User: The target is an arylesterase from a bioreactor metagenome.

Target sequence: MSDDIRGVVDAMQLKNITLGGHSTGGGIAVRYMARHKEHGVSRLALFAAAAPSLIQRPYFPYGLSKQAVLDIIRGTYEDRPLMLQNFGNMIFHNYVTPGISDWIFTLGLEASSWATAAVANTWLDEEALFGDLETIQVPTLILHGLDDRVCLYPLALAQKKGIKNARLVPFESCGHFLFYDQSERFNKELMQFIEE

Starting nanobody, numbered sequentially along the chain: QVQLVESGGGLVQAGGSLRLSCAASGFTFSREAMYWYRQAPGKEREWVAAILSDDDFAEYADSVKGRFTISRDNAKNTVYLQMNSLKPEDTAVYYCYVQLSGKYWGQGTQVTVSA

The two are predicted to dock like this:
Amino acid sequence: MSDDIRGVVDAMQLKNITLGGHSTGGGIAVRYMARHKEHGVSRLALFAAAAPSLIQRPYFPYGLSKQAVLDIIRGTYEDRPLMLQNFGNMIFHNYVTPGISDWIFTLGLEASSWATAAVANTWLDEEALFGDLETIQVPTLILHGLDDRVCLYPLALAQKKGIKNARLVPFESCGHFLFYDQSERFNKELMQFIEE
Amino acid sequence: QVQLVESGGGLVQAGGSLRLSCAASGFTFSREAMYWYRQAPGKEREWVAAILSDDDFAEYADSVKGRFTISRDNAKNTVYLQMNSLKPEDTAVYYCYVQLSGKYWGQGTQVTVSA
Repeated sequence: MSDDIRGVVDAMQLKNITLGGHSTGGGIAVRYMARHKEHGVSRLALFAAAAPSLIQRPYFPYGLSKQAVLDIIRGTYEDRPLMLQNFGNMIFHNYVTPGISDWIFTLGLEASSWATAAVANTWLDEEALFGDLETIQVPTLILHGLDDRVCLYPLALAQKKGIKNARLVPFESCGHFLFYDQSERFNKELMQFIEE
Repeated sequence: QVQLVESGGGLVQAGGSLRLSCAASGFTFSREAMYWYRQAPGKEREWVAAILSDDDFAEYADSVKGRFTISRDNAKNTVYLQMNSLKPEDTAVYYCYVQLSGKYWGQGTQVTVSA
């Protein structure tokens, strides 16, 4: 994933860009910064990012258990509608209408079970992000909901700890989809950061 | 089951200091990040500080940065908030908080800072 981003940056000759990533996309962005030595990027923005680890490890007590991830992998083959419904309940705060919840659920049904399992396996296997955070030199904005049930808030604290030049902005009463739960504040914080 | 009990609030003059404590039970304290929030009269509850479990890395709201220090003692299952250079606008009920499968709050402790 991060190598594909490098291909776009080179093909379009992008310079001084702000690279942003949400959730798993945040982990990909962190990996890009480390693997490609920040090529073309002057600012990093992380939104509820899945870094340094979405799962608990002996050295990192935050995140989903390995069993919870295995249950997602099993659930996508045994009863994908139920697995998606349970996951949807995790990503939204109380501010989502049933219509939007149902719409996101329907979008999830369009993805395959094998693709879902492949992504979940990357959560189990990826450990490079711990070191990757420490390599980031550019100004970094971290926006994270305090009530995020998918990427727990301690992940944002770990990002702030690892990235030397980072600013963490907590979003109170806000879940995984902060650009939906508090879209006005999200846009304001991001625009201010881009213009600095 | 999960219990958070704050103490150490009180009345203090502007420029003074207080130290809040929160005794925790009913969960594995040493594996959880801990938080302080506050609620001033007529205002919504707001986040104040957070601390990680494993190396005591901490973050603070801009309004208290440099004046407040969050710390923890995993042996005593206790999180602290040292509040220095207190201002009247720091007057609030201060709450200890942890997020597990749900949200768990203490009963709160009143801090009043007189001019």

Advisor: Every structure and outcome here is computed by a prediction model, with no binding measured.

User: The binder's Y35 packs on target Y153, its L52 on target Y62, P154 and L157, and its F57 on target L157, K160 and K161. True or false: Y35->L, L52->I and F57->S together would cost it some binding.

Advisor: True, predicted binding falls sharply, and the variant has no reliable pose. Losing two aromatic rings probably strips away hydrophobic contact, though no single swap can be blamed. The starting design remains the template, the best so far.

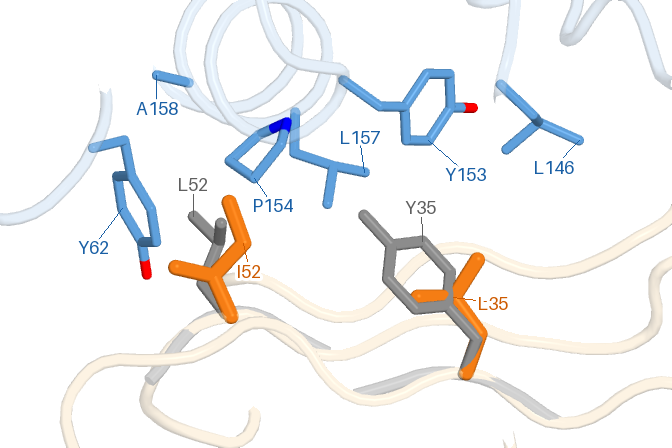
L52->I and Y35->L overlaid on the earlier pose near target Y62, Y153, P154 and L157, with old side chains gray, new ones orange and target residues blue. These views use one predicted model apiece and draw its polar contacts as dashes; the text counts only contacts that most of the models share.

User: Binder E59, like F57, touches target L157 and K160, and it forms a salt bridge with that lysine. Would ordering F57->Q with E59->I give me a better binder?

Advisor: No, a much worse one is predicted, with no dependable placement. Isoleucine cannot pair with a charge and glutamine offers little hydrophobic surface, so either swap could be responsible.

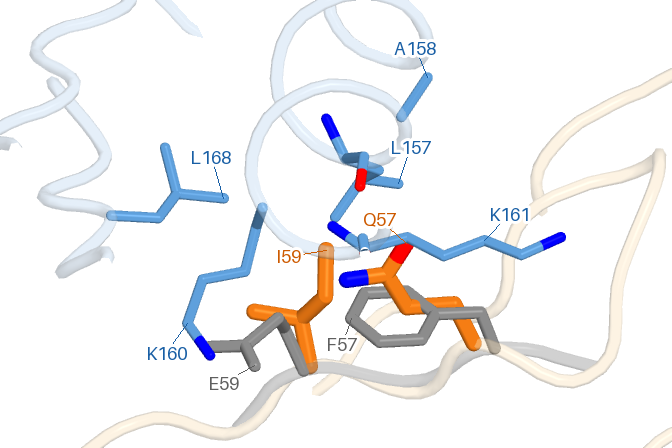
F57->Q and E59->I overlaid on the earlier pose beside target L157, K160 and K161.

User: Binder S53 hydrogen-bonds to target Y62 through both backbone and side chain. Would S53->A hurt how it sticks?

Advisor: No, it's predicted to help. Alanine keeps the backbone bond and packs against Y62, suggesting that a small nonpolar group suits this spot better than a hydroxyl. This variant becomes the template.

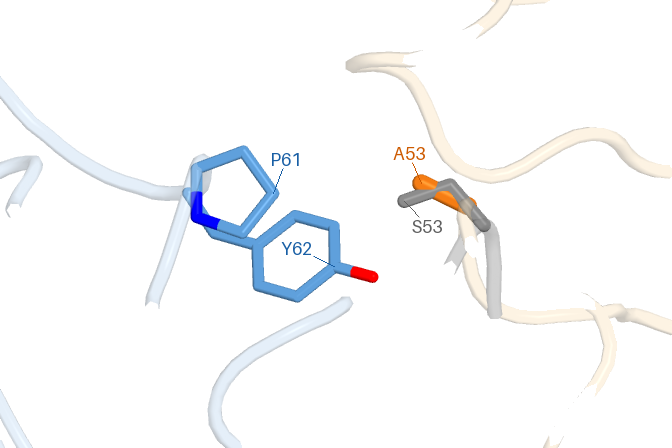
S53->A next to target P61 and Y62.

User: Back to binder Y35, on target Y153, and binder L52, on target Y62, P154 and L157. True or false: Y35->Q with L52->V would weaken binding.

Advisor: True, a large loss is predicted, and the pose becomes uncertain. Both replacements are smaller and glutamine is polar, so they may leave this hydrophobic patch poorly covered.

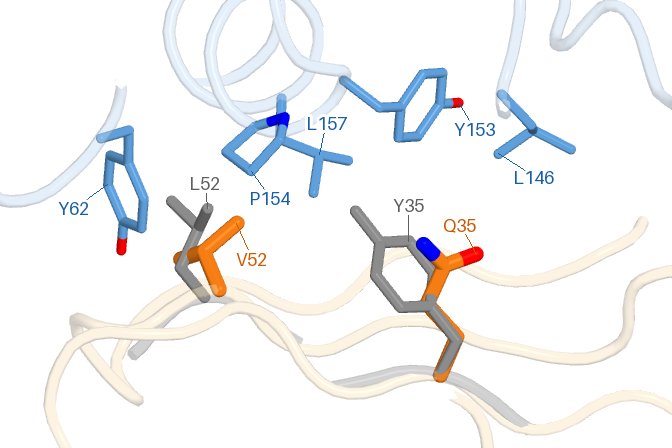
L52->V and Y35->Q overlaid on the earlier pose near target Y62, Y153, P154 and L157.

User: Binder A53 rests on target Y62, and binder F57 on target L157, K160 and K161. Would A53->W with F57->H be an upgrade?

Advisor: No, it's predicted to be far worse, without a trustworthy pose. Tryptophan may crowd Y62, or the more polar histidine may be a poor stand-in for phenylalanine.

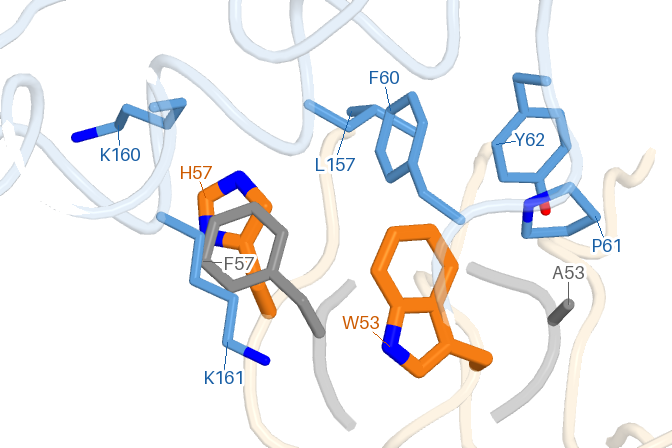
F57->H and A53->W near target P61, Y62, L157, K160 and K161.

User: Binder D55 paired with target K161 at the start, but in this template neither it nor binder S101 holds a steady contact. Would D55->G with S101->Q hurt?

Advisor: No, the prediction improves, and both swaps enter the template. Neither new residue touches the target consistently, so contacts don't explain the gain.

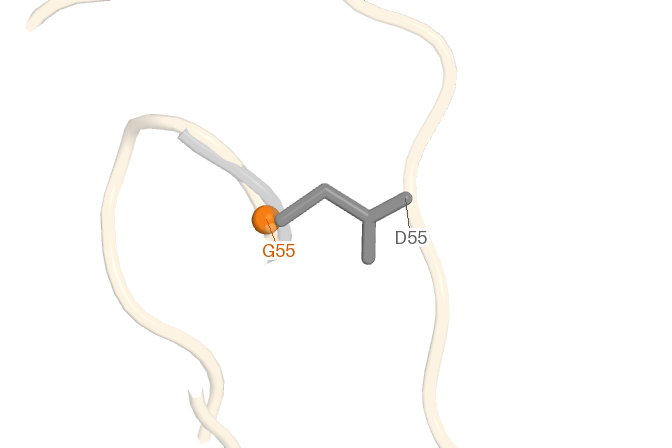
D55->G, with no target residue close enough to draw.

User: Binder Q99, in CDR3, only grazes the target loop from L146 to R149. True or false: Q99->D would cost some binding.

Advisor: False, predicted binding is about the same. Aspartate forms a salt bridge with target R149, while binder K103 stops packing on target D147, and the two effects may cancel. The template is unchanged.

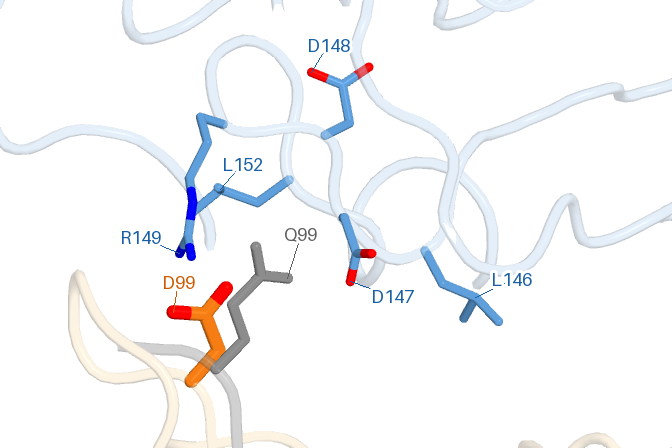
Q99->D beside target L146, D147, D148 and R149.

User: Binder R31 lies against target P61, binder L52 against target Y62, P154 and L157, and binder A53 against Y62. Would ordering R31->L, L52->F and A53->M get me a better binder?

Advisor: No, a far worse one is expected, with no convincing pose. Extra bulk at 52 and 53 may overfill the space around Y62, though losing the arginine could also matter.

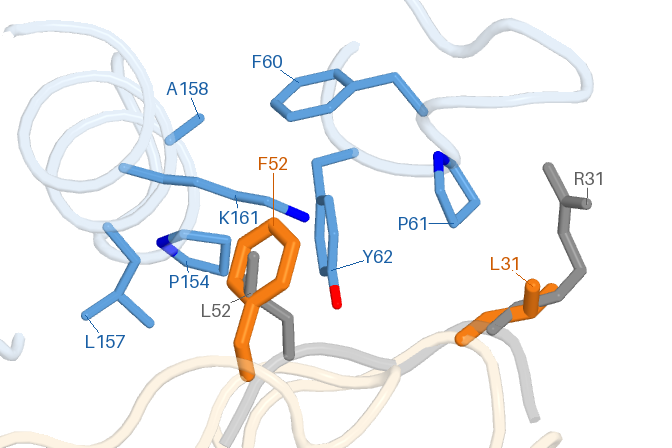
L52->F and R31->L near target P61, Y62, P154 and L157.

User: Binder G102 has no lasting contact with the target. Would G102->E hurt?

Advisor: No, the model shows no real effect. Glutamate finds no steady partner either, even with target R149 nearby, so the template keeps its glycine.

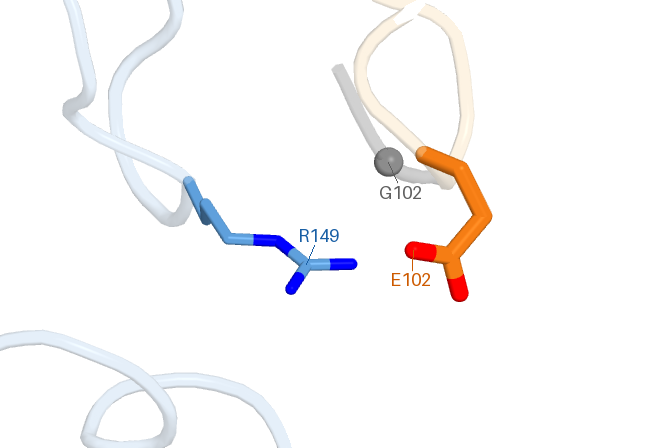
G102->E near target R149.

User: Binder L52 and A53 both touch target Y62, L52 also covers target P154 and L157, and binder Y97 brushes target D147. True or false: L52->I, A53->T and Y97->A would lose binding.

Advisor: True, the predicted loss is large. I52 keeps P154 and L157 but lets go of Y62, T53 hydrogen-bonds to Y62 as serine did, and A97 makes no steady contact. Elsewhere, binder A33 reaches Y62 and binder D54 pairs with target K161, while binder A50 loses its packing on L157 and binder K103 its packing on D147. The side chains at 52 and 53 now branch close to the backbone, which may disturb the fit of CDR2.

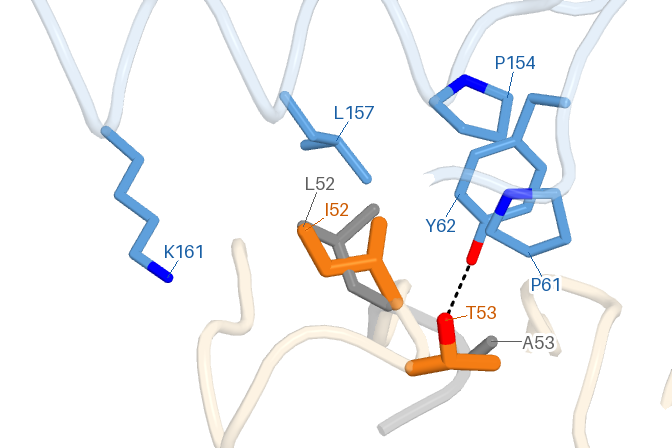
L52->I and A53->T near target Y62, P154 and L157.

User: In the template, binder D56 forms a salt bridge with target K161 and binder K103 one with target D147, while binder E59 packs on target L157 and K160. Would D56->N, E59->L and K103->L make a better binder?

Advisor: No, it's predicted to be much worse and can't be placed reliably. Each swap removes a charge that faces an opposite one on the target, so lost electrostatic pairing is a plausible cause.

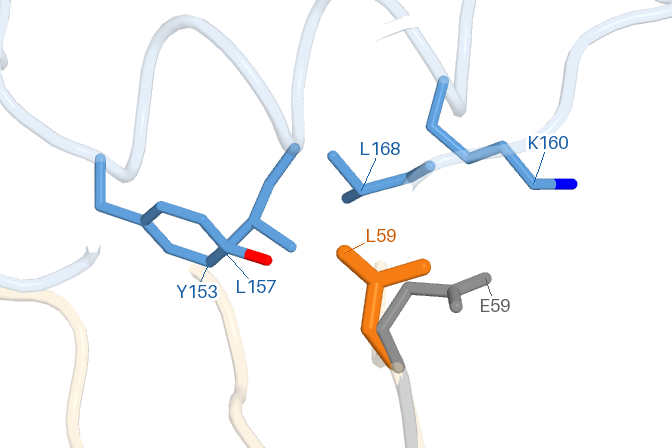
E59->L overlaid on the earlier pose near target L157, K160 and L168.

User: Binder A33 touches target P154, while binder Y97 and Q99 skim the target loop around D147. Would A33->V, Y97->N and Q99->D hurt?

Advisor: No, they're predicted to help, and all three join the template. V33 spans target Y62, P154 and L157, D99 pairs with target R149, and N97 has no steady contact. Some binder packing disappears: L52 on P154, F57 on L157 and K103 on D147. Valine may fill the hydrophobic patch better, but its share of the gain isn't isolated.

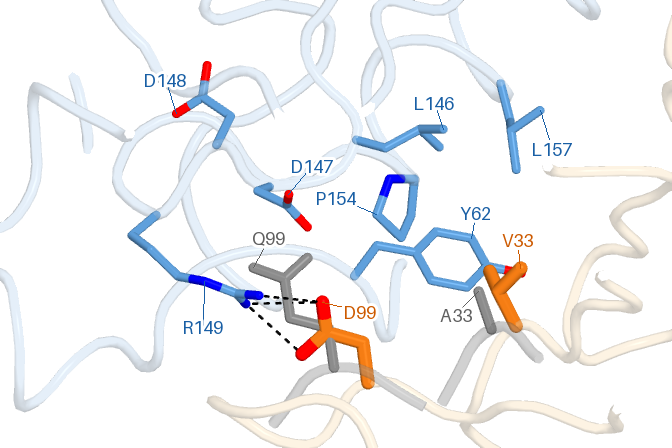
A33->V and Q99->D near target Y62, R149, P154 and L157.

User: Binder A53 sits on target Y62, binder D99 pairs with target R149, and binder G102 now grazes that arginine. True or false: A53->I, D99->T and G102->Q would cost binding.

Advisor: True, predicted binding drops a long way. I53 packs on target P61 and Y62 but loses the backbone hydrogen bond, and neither T99 nor Q102 holds a contact. The missing hydrogen bond and salt bridge probably outweigh the added packing.

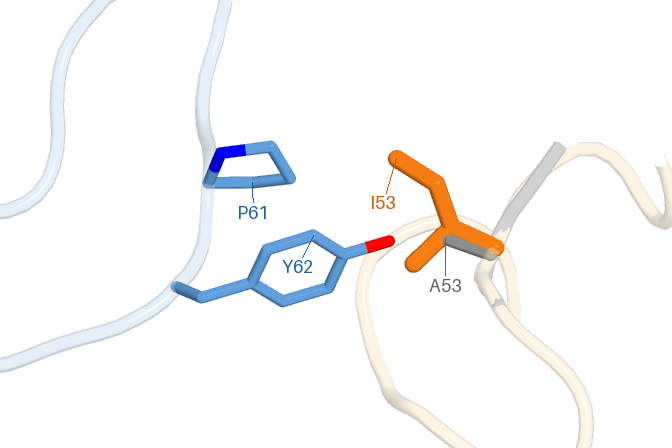
A53->I against target P61 and Y62.

User: Would ordering D99->Q alone, changing the binder residue that pairs with target R149, give me a better binder?

Advisor: No, a worse one is predicted. Glutamine loses the salt bridge and only brushes target L146. Aspartate made little difference on the earlier template, so its value seems to depend on the swaps at 33 or 97.

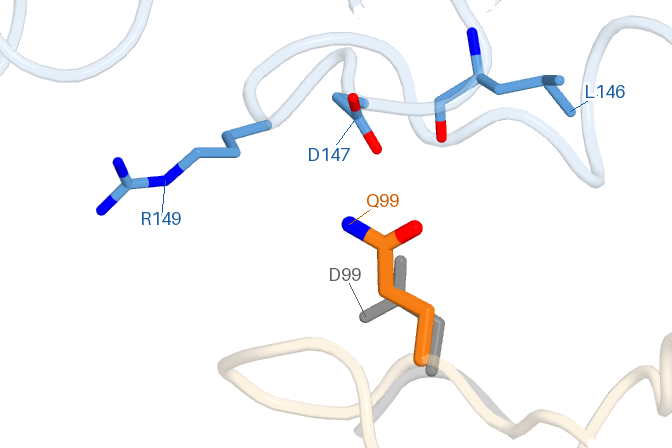
D99->Q near target L146, D147 and R149.

User: Binder V33 nestles against target Y62, P154 and L157, and binder E59 packs on L157 and pairs with target K160. Would V33->Y with E59->I hurt?

Advisor: Yes, it's predicted to hurt badly, leaving the pose unresolved. Tyrosine may be too big for valine's niche, and isoleucine gives up the charge pairing. Every variant replacing E59 has fared poorly, though none changes it alone.

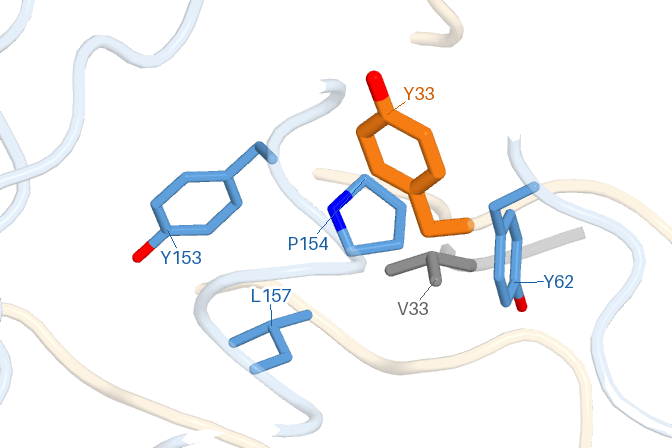
V33->Y near target Y62, Y153, P154 and L157.

User: Binder A50 packs on target L157. True or false: A50->S would cost some binding.

Advisor: True, the model predicts a loss. Serine makes only glancing contact with target Y153 and L157. Its hydroxyl is probably ill suited to lying against leucine, which offers no hydrogen-bond partner.

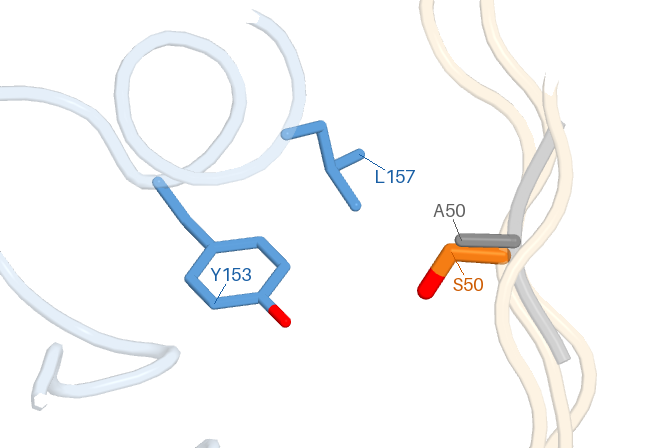
A50->S beside target Y153 and L157.

User: Binder Y35 packs on target Y153. Would Y35->P give me a better binder?

Advisor: No, a far worse one is predicted. Proline makes no steady contact, and although binder Y37 picks up target L146, binder W47 loses its packing on target E172. The aromatic contact likely matters, and proline may also distort the strand.

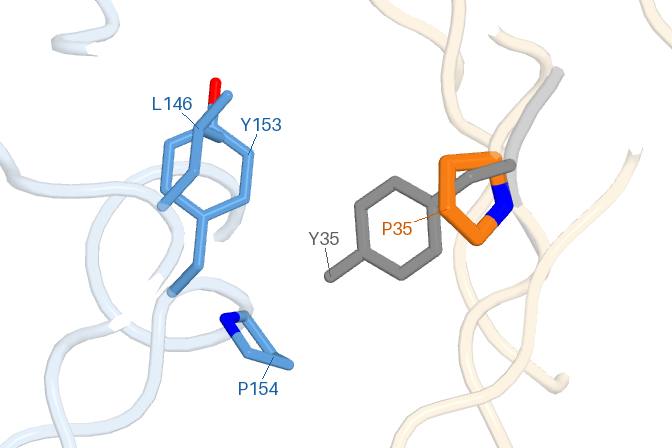
Y35->P near target L146, Y153 and P154.

User: Which design comes out best, and what does this target want?

Advisor: The best carries A33->V, S53->A, D55->G, Y97->N, Q99->D and S101->Q. It's predicted to bind far better than the starting design, with a confidently modelled interface.

Its sequence: QVQLVESGGGLVQAGGSLRLSCAASGFTFSREVMYWYRQAPGKEREWVAAILADGDFAEYADSVKGRFTISRDNAKNTVYLQMNSLKPEDTAVYYCNVDLQGKYWGQGTQVTVSA

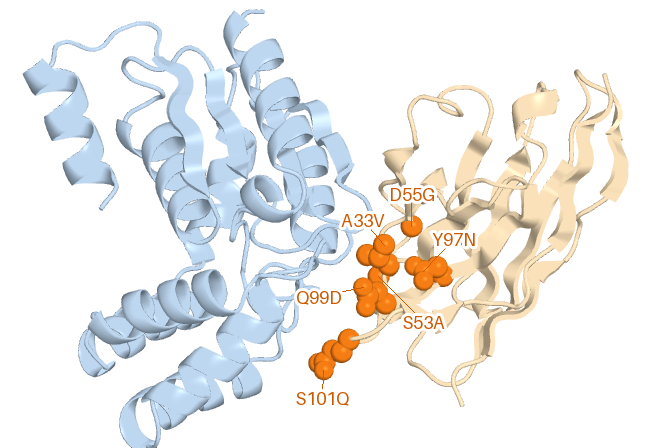
The final complex, with the target pale blue, the binder pale orange and side chains that differ from the start as orange spheres.

The predictions favor closely fitted nonpolar side chains over the target's Y62, Y153, P154 and L157. On the binder, that means valine at 33, tyrosine at 35, leucine at 52 and alanine at 50 and 53, with the backbone of 53 hydrogen-bonded to Y62. Around this patch, binder F57 lies along target K160 and K161, and binder R31 rests on target P61. Framework W47, never swapped, covers target L146, P170 and E172.

They also favor complementary charges at the edges: acidic binder residues at 56, 59 and 99 for target K161, K160 and R149, and a lysine at 103 for target D147.

Single swaps argue against a hydroxyl at 50 or 53, proline at 35 and, in the final design, glutamine at 99. Combined swaps argue, less firmly, against large side chains at 33 and 53, replacing L52 or F57, and removing the edge charges.